Side-chain swaps in an antibody against a peptidase propeptide domain-containing protein

The target is a peptidase propeptide domain-containing protein from Pseudomonadota, possibly a single domain of it. The site spans a helix, strands and loops, mixing acidic side chains with exposed nonpolar ones.

Target sequence: MIDNDTALEIARKRAEENGWPFGEPVWIEYRPGWLGRSGRFEIETSAGMLGSKSLFEIDAATGQILSAAYIPR

Starting antibody Fv: VH: QVQLLESGGKLVKPGGSLRLSCAASGFTFSKYPMIWIRQAPGKGLEWISYIWGLSGSAIYADSLMGRFTISRDNAKNSLYLQMNSLRTEDTAVYYCARVGKDNDGNGLMLTGLEHWGQGTLVTVSS VL: DIVMTQSPLSLPVTPGEPASISCRSSQSLVFRSGLNMLEWYLQKPGQSPQLLIYLASKRASGVPDRFSGSGSGTDFTLKISRVEAEDAGVYYCMQRMQFPFTFGGGTKVEIK

Predicted complex (target, then binder):
């Protein structure tokens, strides 16, 4: 299972590739899996600009990005 | 016990270059973003740059005009600030600081600069 | 850039009396519901800054409970319920809502 820091870097790299803001403030939350299945990390960052935010879900076992979205203000 | 120790500050002439170091111990260095902050004599605090823990990706204050480069060597537990084209207004005490982590309920935030070095003085003068 | 404005600039206080320091930001510091990206630091004479308060109202480890932070949005306050001699120094607020991180101009607390 990857840790919070690894999940943050995976999300940051994807944000950089997409030209999305990524920085502080950032919120990361682990959602545990069910019956031994791996959980996921949910990441939100606004980088404080114009109310926009970047959102990510990352598989905690593999580091695979399950979803990624940019929500403009 | 977390410790941060800056070094490398000295007297340099305008236009010169200088590299500052920050030695870290007592924590897993690669897991924490790091910050440089400076304070001109008798003045307030100014944020300079921020560096992510694992990737070493960096963010800078625009006022530096590309003259400074933050970097880290996670194998050596060391943070660096390369300063080029120095000006008299760069005279300051330079601090390194560790970005803190706060776990509030189910989530985690990067927040708080609980650990600072003692600072190193850079004087830029003819 | 978010401009941080502190008041007062200088605050002489008799030991044992309360003190109150104001910090105002040019933009909202609210990130998520209930999270205000504002920190307070104390720099004692000859020392590095030390964290007092983060997330507007949470005391850092080892900080006495006479220090409290309050406020939300753009208006924030640091209070010291009973000032002690070791509280002398310059107090700074700092926003962490967006880069560049910016500090207030400082409030010098002097013990009389």
């Amino acid at each position: 299972m990857i840790d919070n820091d690894t999940a943050l870097e995976i999300a940051r790299k994807r944000a950089e590739e997409n030209g999305w803001p990524f920085g502080e403030p950032v919120w990361i939350e682990y959602r545990p899996g069910w019956l031994g299945r791996s959980g996921r990390f949910e990441i939100e960052t606004s980088a404080g600009m114009l109310g926009s935010k970047s959102l990510f879900e990352i598989d905690a076992a593999t580091g695979q990005i399950l979803s990624a979205a940019y929500i403009p203000r | 016990q977390v410790q941060l120790l800056e070094s490398g500050g000295k007297l340099v002439k305008p236009g010169g270059s200088l590299r500052l170091s920050c030695a870290a111990s007592g924590f897993t260095f690669s897991k924490y973003p790091m910050i440089w902050i400076r304070q001109a004599p008798g003045k307030g605090l100014e944020w300079i740059s921020y560096i992510w823990g694992l990737s070493g990706s960096a963010i800078y204050a625009d006022s530096l005009m590309g003259r400074f480069t933050i970097s880290r060597d996670n194998a050596k537990n060391s943070l660096y600030l390369q300063m080029n084209s120095l000006r008299t207004e760069d005279t300051a005490v330079y601090y390194c600081a560790r970005v803190g982590k706060d776990n509030d309920g189910n989530g985690l935030m990067l927040t708080g600069l609980e650990h600072w070095g003692q600072g190193t003085l850079v004087t830029v003068s003819s | 850039d978010i401009v941080m404005t502190q008041s007062p600039l200088s605050l002489p206080v008799t030991p044992g009396e309360p003190a109150s320091i104001s910090c105002r930001s040019s933009q909202s510091l609210v990130f998520r519901s209930g999270l205000n990206m504002l920190e307070w630091y104390l720099q004692k004479p000859g020392q590095s800054p030390q964290l007092l308060i983060y997330l507007a109202s949470k005391r850092a480890s080892g900080v006495p409970d006479r220090f409290s932070g309050s406020g939300s949005g753009t208006d924030f306050t640091l209070k010291i319920s009973r000032v002690e001699a070791e509280d002398a120094g310059v107090y700074y607020c700092m926003q962490r809502m967006q880069f560049p991180f910016t500090f207030g101009g400082g409030t010098k607390v002097e013990i009389k």

Numbering is sequential along each chain. HC and LC mark the antibody's heavy and light chains, and residues without either prefix are the target's. All structures and binding effects here are computed estimates that experiments would have to confirm. Each design is made from the current lead, initially the starting antibody.

1. HC Ser57 hydrogen-bonds to Arg12 and rests against it. Should HC serine 57 to glutamine go into affinity maturation? No; it is predicted to undermine binding. Glutamine keeps the hydrogen bond but loses the packing, perhaps because a longer side chain fits less snugly here.

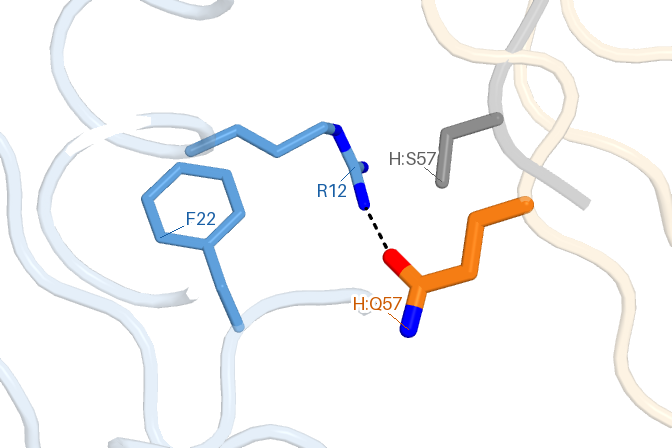
HC serine 57 to glutamine, with the old side chain gray, the new one orange, and target Arg12 and Phe22 blue. Here and below, any dashes link polar atoms that lie close in one sampled model; only those that persist from model to model count as bonds in the text.

2. HC Gly107, in CDR-H3, only grazes Trp27, Ile28 and Glu29. How does HC glycine 107 to arginine fare against the current lead? It fares better in the prediction and becomes the lead. Arginine lies against Trp27, while HC Asn106 gains packing and a backbone hydrogen bond with Tyr30. Replacing flexible glycine with a long side chain may settle the loop along the target's strand.

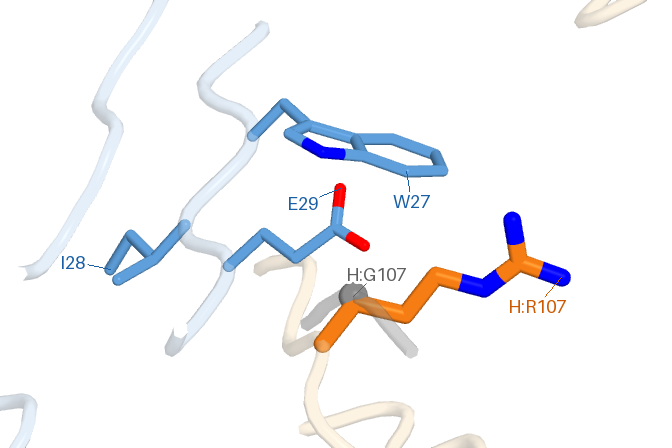
HC glycine 107 to arginine, beside target Trp27, Ile28 and Glu29.

3. LC Phe101 sits against Glu24. What would you expect from LC phenylalanine 101 to leucine? Expect much weaker binding, so the lead stands. Leucine makes no lasting contact with the target, suggesting that the ring's reach and breadth are needed to fill this space.

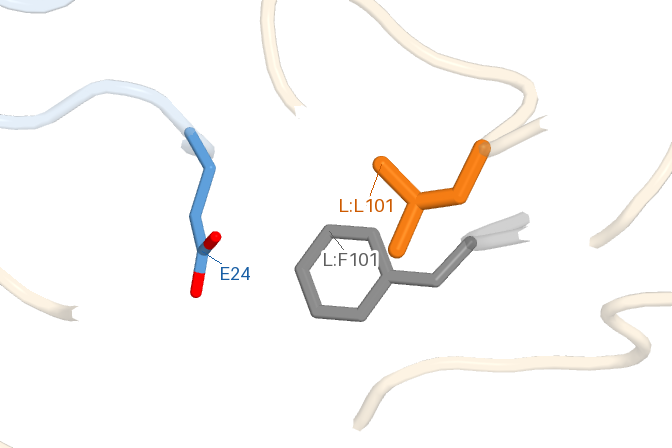
LC phenylalanine 101 to leucine, with target Glu24.

4. HC Leu108 meets Ile28 through packing and a backbone hydrogen bond, and LC Phe99 touches Gly23. How does HC leucine 108 to methionine with LC phenylalanine 99 to tyrosine stack up against the current lead? Ahead of it in modelled binding, and both swaps are kept. Methionine retains the Ile28 contacts and touches Asn4, while tyrosine stays on Gly23 and hydrogen-bonds to the Glu24 backbone. Methionine's flexible reach, the added hydroxyl or both could account for the gain.

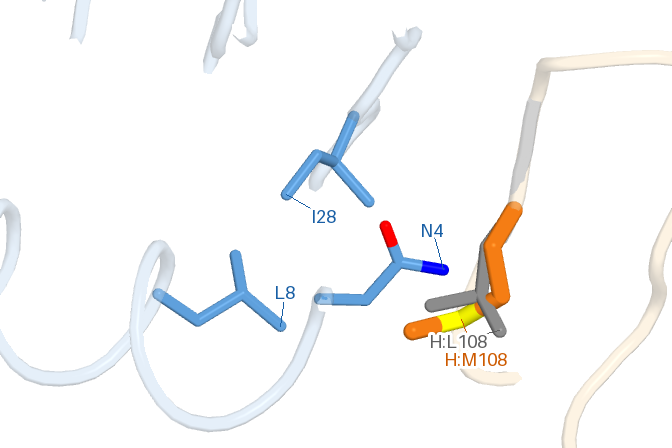
HC leucine 108 to methionine, near target Asn4, Leu8 and Ile28.

5. HC Ser57 packs and hydrogen-bonds with Arg12, while HC Val99 scarcely reaches Glu24. Is HC serine 57 to alanine with HC valine 99 to arginine expected to increase affinity? No; a large decrease is expected, and the pair is dropped. Arginine forms a salt bridge with Glu24, but alanine lets go of Arg12. The cost may come from that loss, or from crowding a second arginine onto Glu24, which already pairs with LC Arg96.

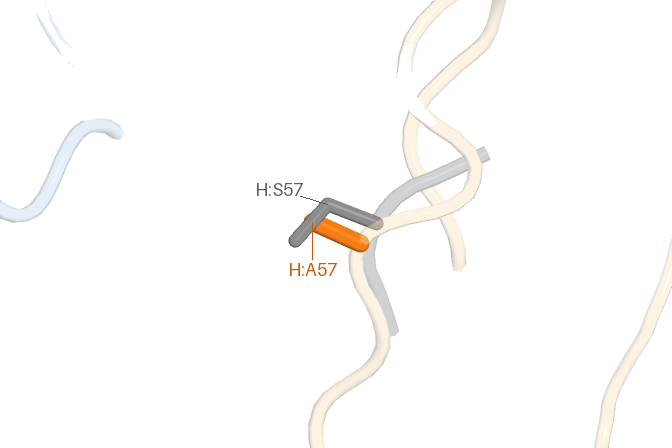
HC serine 57 to alanine, with the old binder laid onto the new pose and no target residue near enough to draw.

6. HC Arg107 leans on Trp27, and LC Arg96 forms a salt bridge with Glu24. Is binding gained or reduced with HC arginine 107 to tyrosine plus LC arginine 96 to lysine? Reduced, by prediction, so neither is kept. Tyrosine touches Trp27 and Glu29, and lysine preserves the bridge, but HC Asn106 loses its packing against Tyr30. The loop may sit less well, though either swap could be responsible.

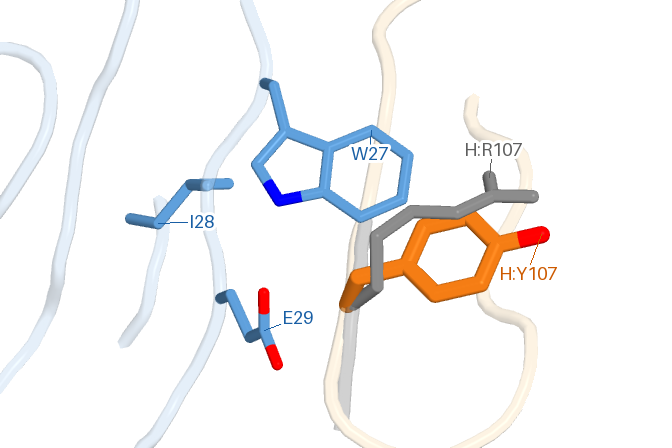
HC arginine 107 to tyrosine, beside target Trp27, Ile28 and Glu29.

7. HC Val99 grazes Glu24, LC Arg96 pairs with that same acid, and HC Thr111 has no stable target contact. Should HC valine 99 to arginine, HC threonine 111 to valine and LC arginine 96 to serine go forward together? Yes; they are predicted to boost binding, and this design becomes the lead. HC Arg99 packs against Glu24 and takes over the salt bridge, LC Ser96 only brushes Glu24 and Pro25, and HC Val111 makes no lasting contact. Read alongside design 5, this suggests that Glu24 prefers one well-placed arginine to two, although no swap is isolated.

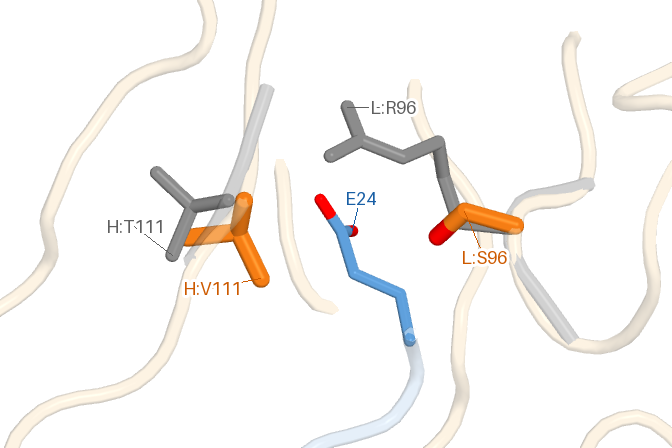
LC arginine 96 to serine and HC threonine 111 to valine, with target Glu24.

8. HC Ser55 hydrogen-bonds to Glu9 and Arg12, HC Arg99 bridges to Glu24, and HC Arg107 now lies across Trp27 and Glu29. How does a design with HC serine 55 to alanine, HC arginine 99 to serine and HC arginine 107 to tyrosine fare? Far worse than the current lead, as computed. Alanine loses both hydrogen bonds, serine offers Glu24 only a hydrogen bond, and tyrosine keeps the packing. Elsewhere, the HC Lys31 salt bridge to Asp3 and the HC Tyr50 hydrogen bond to Glu24 disappear. These polar losses probably outweigh gains such as a backbone hydrogen bond between HC Leu110 and Val26.

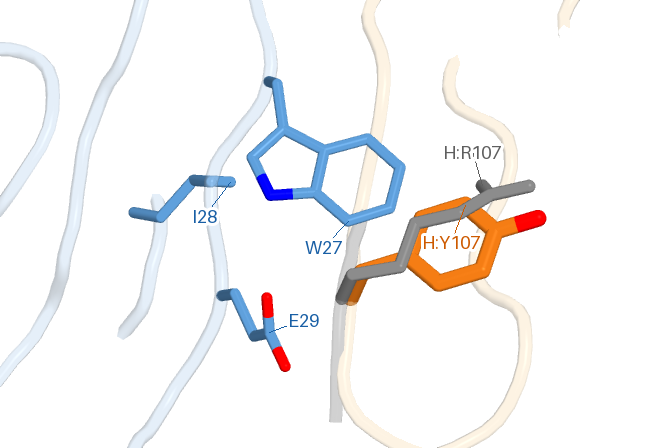
HC arginine 107 to tyrosine, shown with target Trp27, Ile28 and Glu29.

9. LC Phe31 nestles among Pro25, Val26, Trp27, Glu44 and Ser46. What would you expect from LC phenylalanine 31 to valine? Expect weaker binding, leaving the lead unchanged. Valine reaches only Pro25 and Trp27, while LC Leu35 slips off Trp27 and LC Met97 off Pro25. LC Arg32 also ends up near the like-charged Lys53. A small branched side chain probably cannot cover this broad patch.

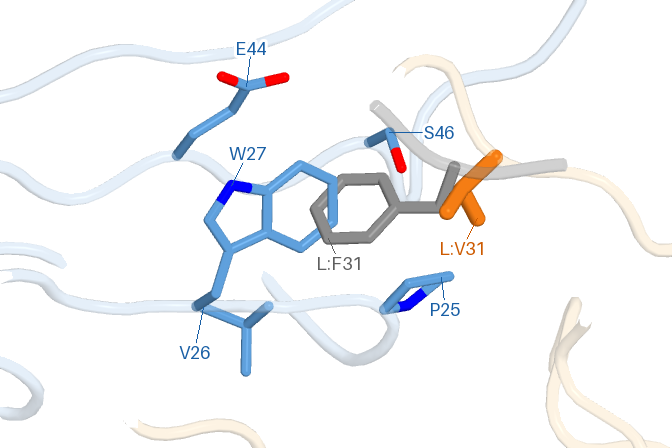
LC phenylalanine 31 to valine, among target Pro25, Val26, Trp27, Glu44 and Ser46.

10. HC Arg107 rests on Trp27 and Glu29. How does HC arginine 107 to lysine stack up against the current lead? Roughly level in predicted binding, and arginine stays. Lysine touches the same two residues, so either long, positive side chain seems to serve.

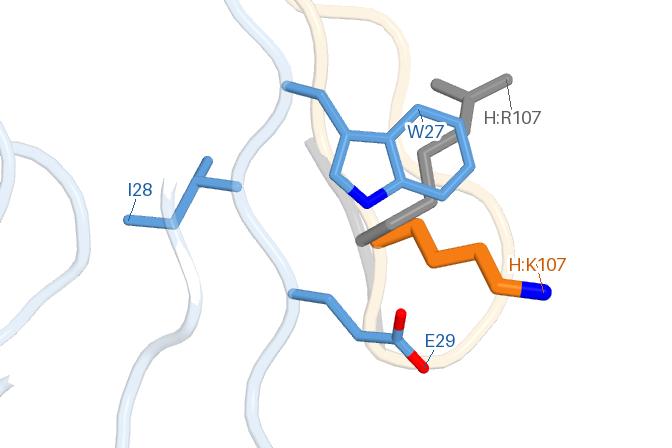
HC arginine 107 to lysine, beside target Trp27, Ile28 and Glu29.

11. HC Leu54 touches Asp5 and Glu9, while LC Arg32 lies against Trp27 and Glu44, forming a salt bridge with the latter. Is HC leucine 54 to phenylalanine with LC arginine 32 to phenylalanine expected to increase affinity? No; a decrease is expected, and both are set aside. The rings keep the same packing partners, but the bridge is gone, LC Phe31 leaves Glu44, and HC Ser57 stops packing against Arg12. The lost charge pair is a plausible cause, though the two swaps cannot be separated.

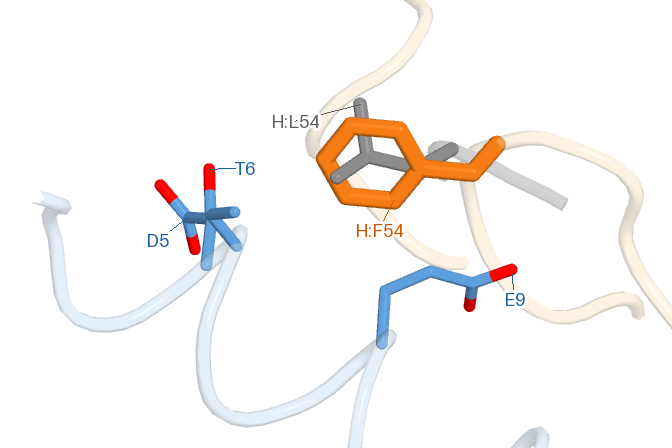
HC leucine 54 to phenylalanine, near target Asp5, Thr6 and Glu9.

12. HC Lys101 forms a salt bridge with Asp5, and LC Phe31 covers the patch around Pro25 and Trp27. Is binding gained or reduced with HC lysine 101 to phenylalanine plus LC phenylalanine 31 to arginine? Greatly reduced in the prediction, so the lead holds. The antibody cannot be placed reliably on the target, leaving its new contacts unknown. Removing a salt bridge and putting a charge on a partly nonpolar patch could each hurt.

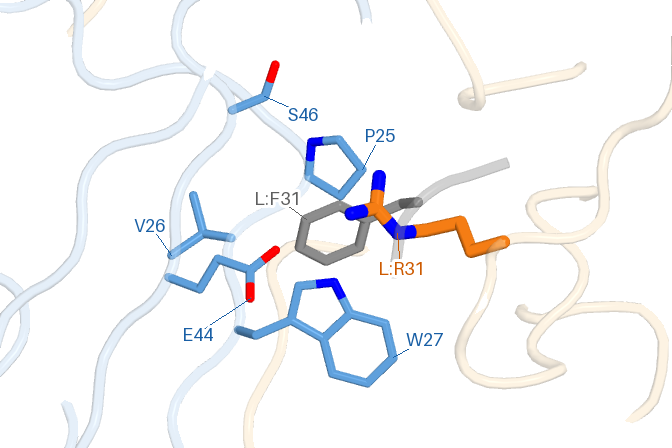
LC phenylalanine 31 to arginine, with target Pro25, Val26, Trp27, Glu44 and Ser46.

13. LC Tyr99 touches Gly23 and hydrogen-bonds to the Glu24 backbone. Should LC tyrosine 99 to valine go into affinity maturation? It is optional; modelled binding seems unaffected, and the lead keeps tyrosine. Valine has no persistent target contact, so the tyrosine's contacts appear dispensable. This hints, without proving, that methionine mattered more in design 4.

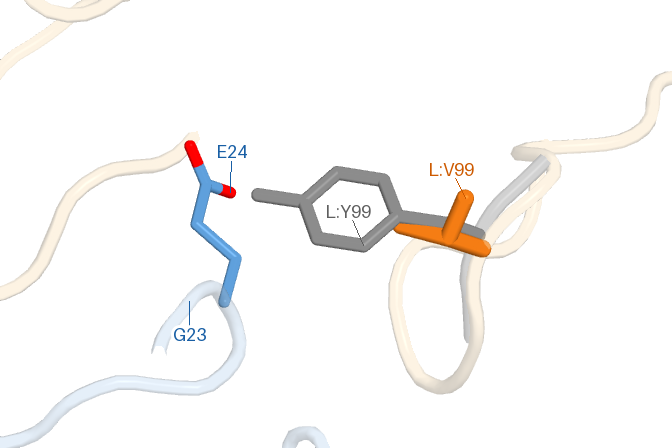
LC tyrosine 99 to valine, with target Gly23 and Glu24.

14. HC Leu110 sits against Glu24 and Val26. How does HC leucine 110 to tyrosine fare against the current lead? About equally in the prediction, so leucine remains. Tyrosine keeps both contacts, reaches Leu8 and hydrogen-bonds to Asp5. The cost of accommodating a larger, more polar group may cancel those additions.

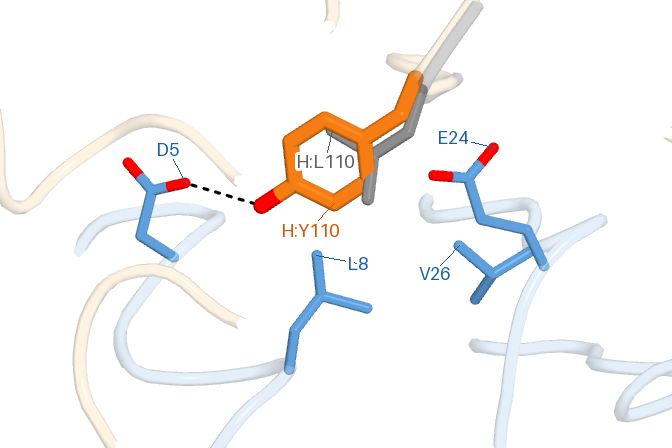
HC leucine 110 to tyrosine, among target Asp5, Leu8, Glu24 and Val26.

15. HC Met109 lies against Trp27. What would you expect from HC methionine 109 to tyrosine? Expect weaker binding, so methionine stays. Tyrosine still meets Trp27, HC Asn106 gains a hydrogen bond to the Tyr30 backbone, and LC Tyr99 gains packing with Glu24. These contacts do not explain the decline.

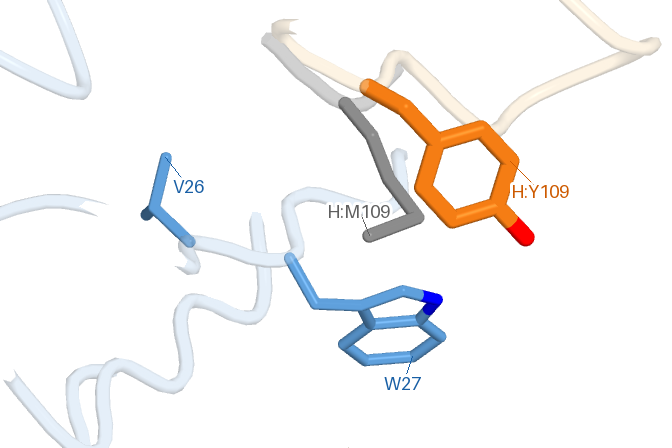
HC methionine 109 to tyrosine, beside target Val26 and Trp27.

16. HC Trp52 spans Arg12, Phe22 and Gly23, while HC Asn106 has packing and a backbone hydrogen bond with Tyr30. How does HC tryptophan 52 to glutamine with HC asparagine 106 to phenylalanine stack up against the current lead? Behind it in computed binding. Glutamine hardly reaches Arg12, and phenylalanine keeps only the backbone bond. HC Ser57 also loses its packing with Arg12, and LC Tyr99 shifts its packing from Gly23 to Glu24. Losing the broad tryptophan ring is a likely cause, though both swaps may contribute.

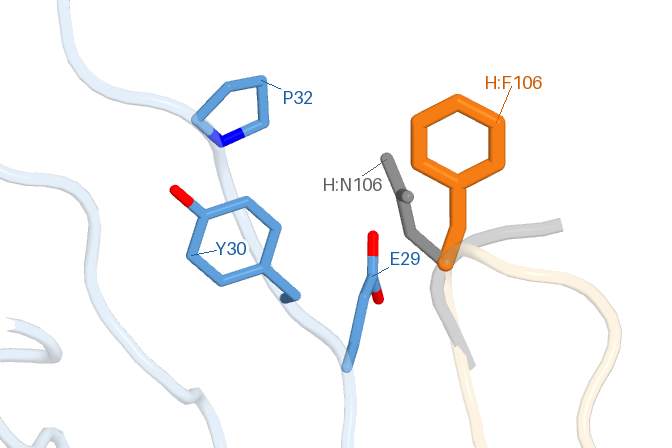
HC asparagine 106 to phenylalanine, near target Glu29, Tyr30 and Pro32.

The best overall is design 7, which has a confidently modelled interface and is predicted to bind far better than the starting antibody. It carries HC Arg99, HC Arg107, HC Met108, HC Val111, LC Ser96 and LC Tyr99 from designs 2, 4 and 7.

Final antibody Fv: VH: QVQLLESGGKLVKPGGSLRLSCAASGFTFSKYPMIWIRQAPGKGLEWISYIWGLSGSAIYADSLMGRFTISRDNAKNSLYLQMNSLRTEDTAVYYCARRGKDNDGNRMMLVGLEHWGQGTLVTVSS VL: DIVMTQSPLSLPVTPGEPASISCRSSQSLVFRSGLNMLEWYLQKPGQSPQLLIYLASKRASGVPDRFSGSGSGTDFTLKISRVEAEDAGVYYCMQSMQYPFTFGGGTKVEIK

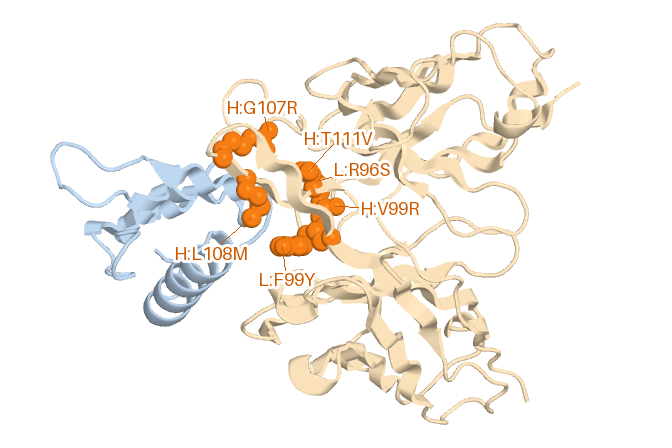
The whole final complex, with the target pale blue, the antibody pale orange and the side chains that differ from the start as orange spheres.

Against this target, the predictions favor positive partners for the acidic residues: HC Arg99 for Glu24, HC Lys101 for Asp5, HC Lys31 for Asp3 and LC Arg32 for Glu44. They favor aromatic rings at LC 31 and LC 101, and probably HC 52, along with small hydroxyl side chains beside Arg12 at HC 57 and probably HC 55. Along the strand from Trp27 to Tyr30, they favor backbone pairing from CDR-H3, with arginine or lysine at HC 107 and flexible methionine at HC 109 and perhaps HC 108. LC 99 and HC 110 tolerate the alternatives tried.

The predictions argue against shrinking the aromatic anchors, stripping away polar partners and, more tentatively, crowding two arginines onto Glu24. Extra contacts alone do not ensure better predicted binding.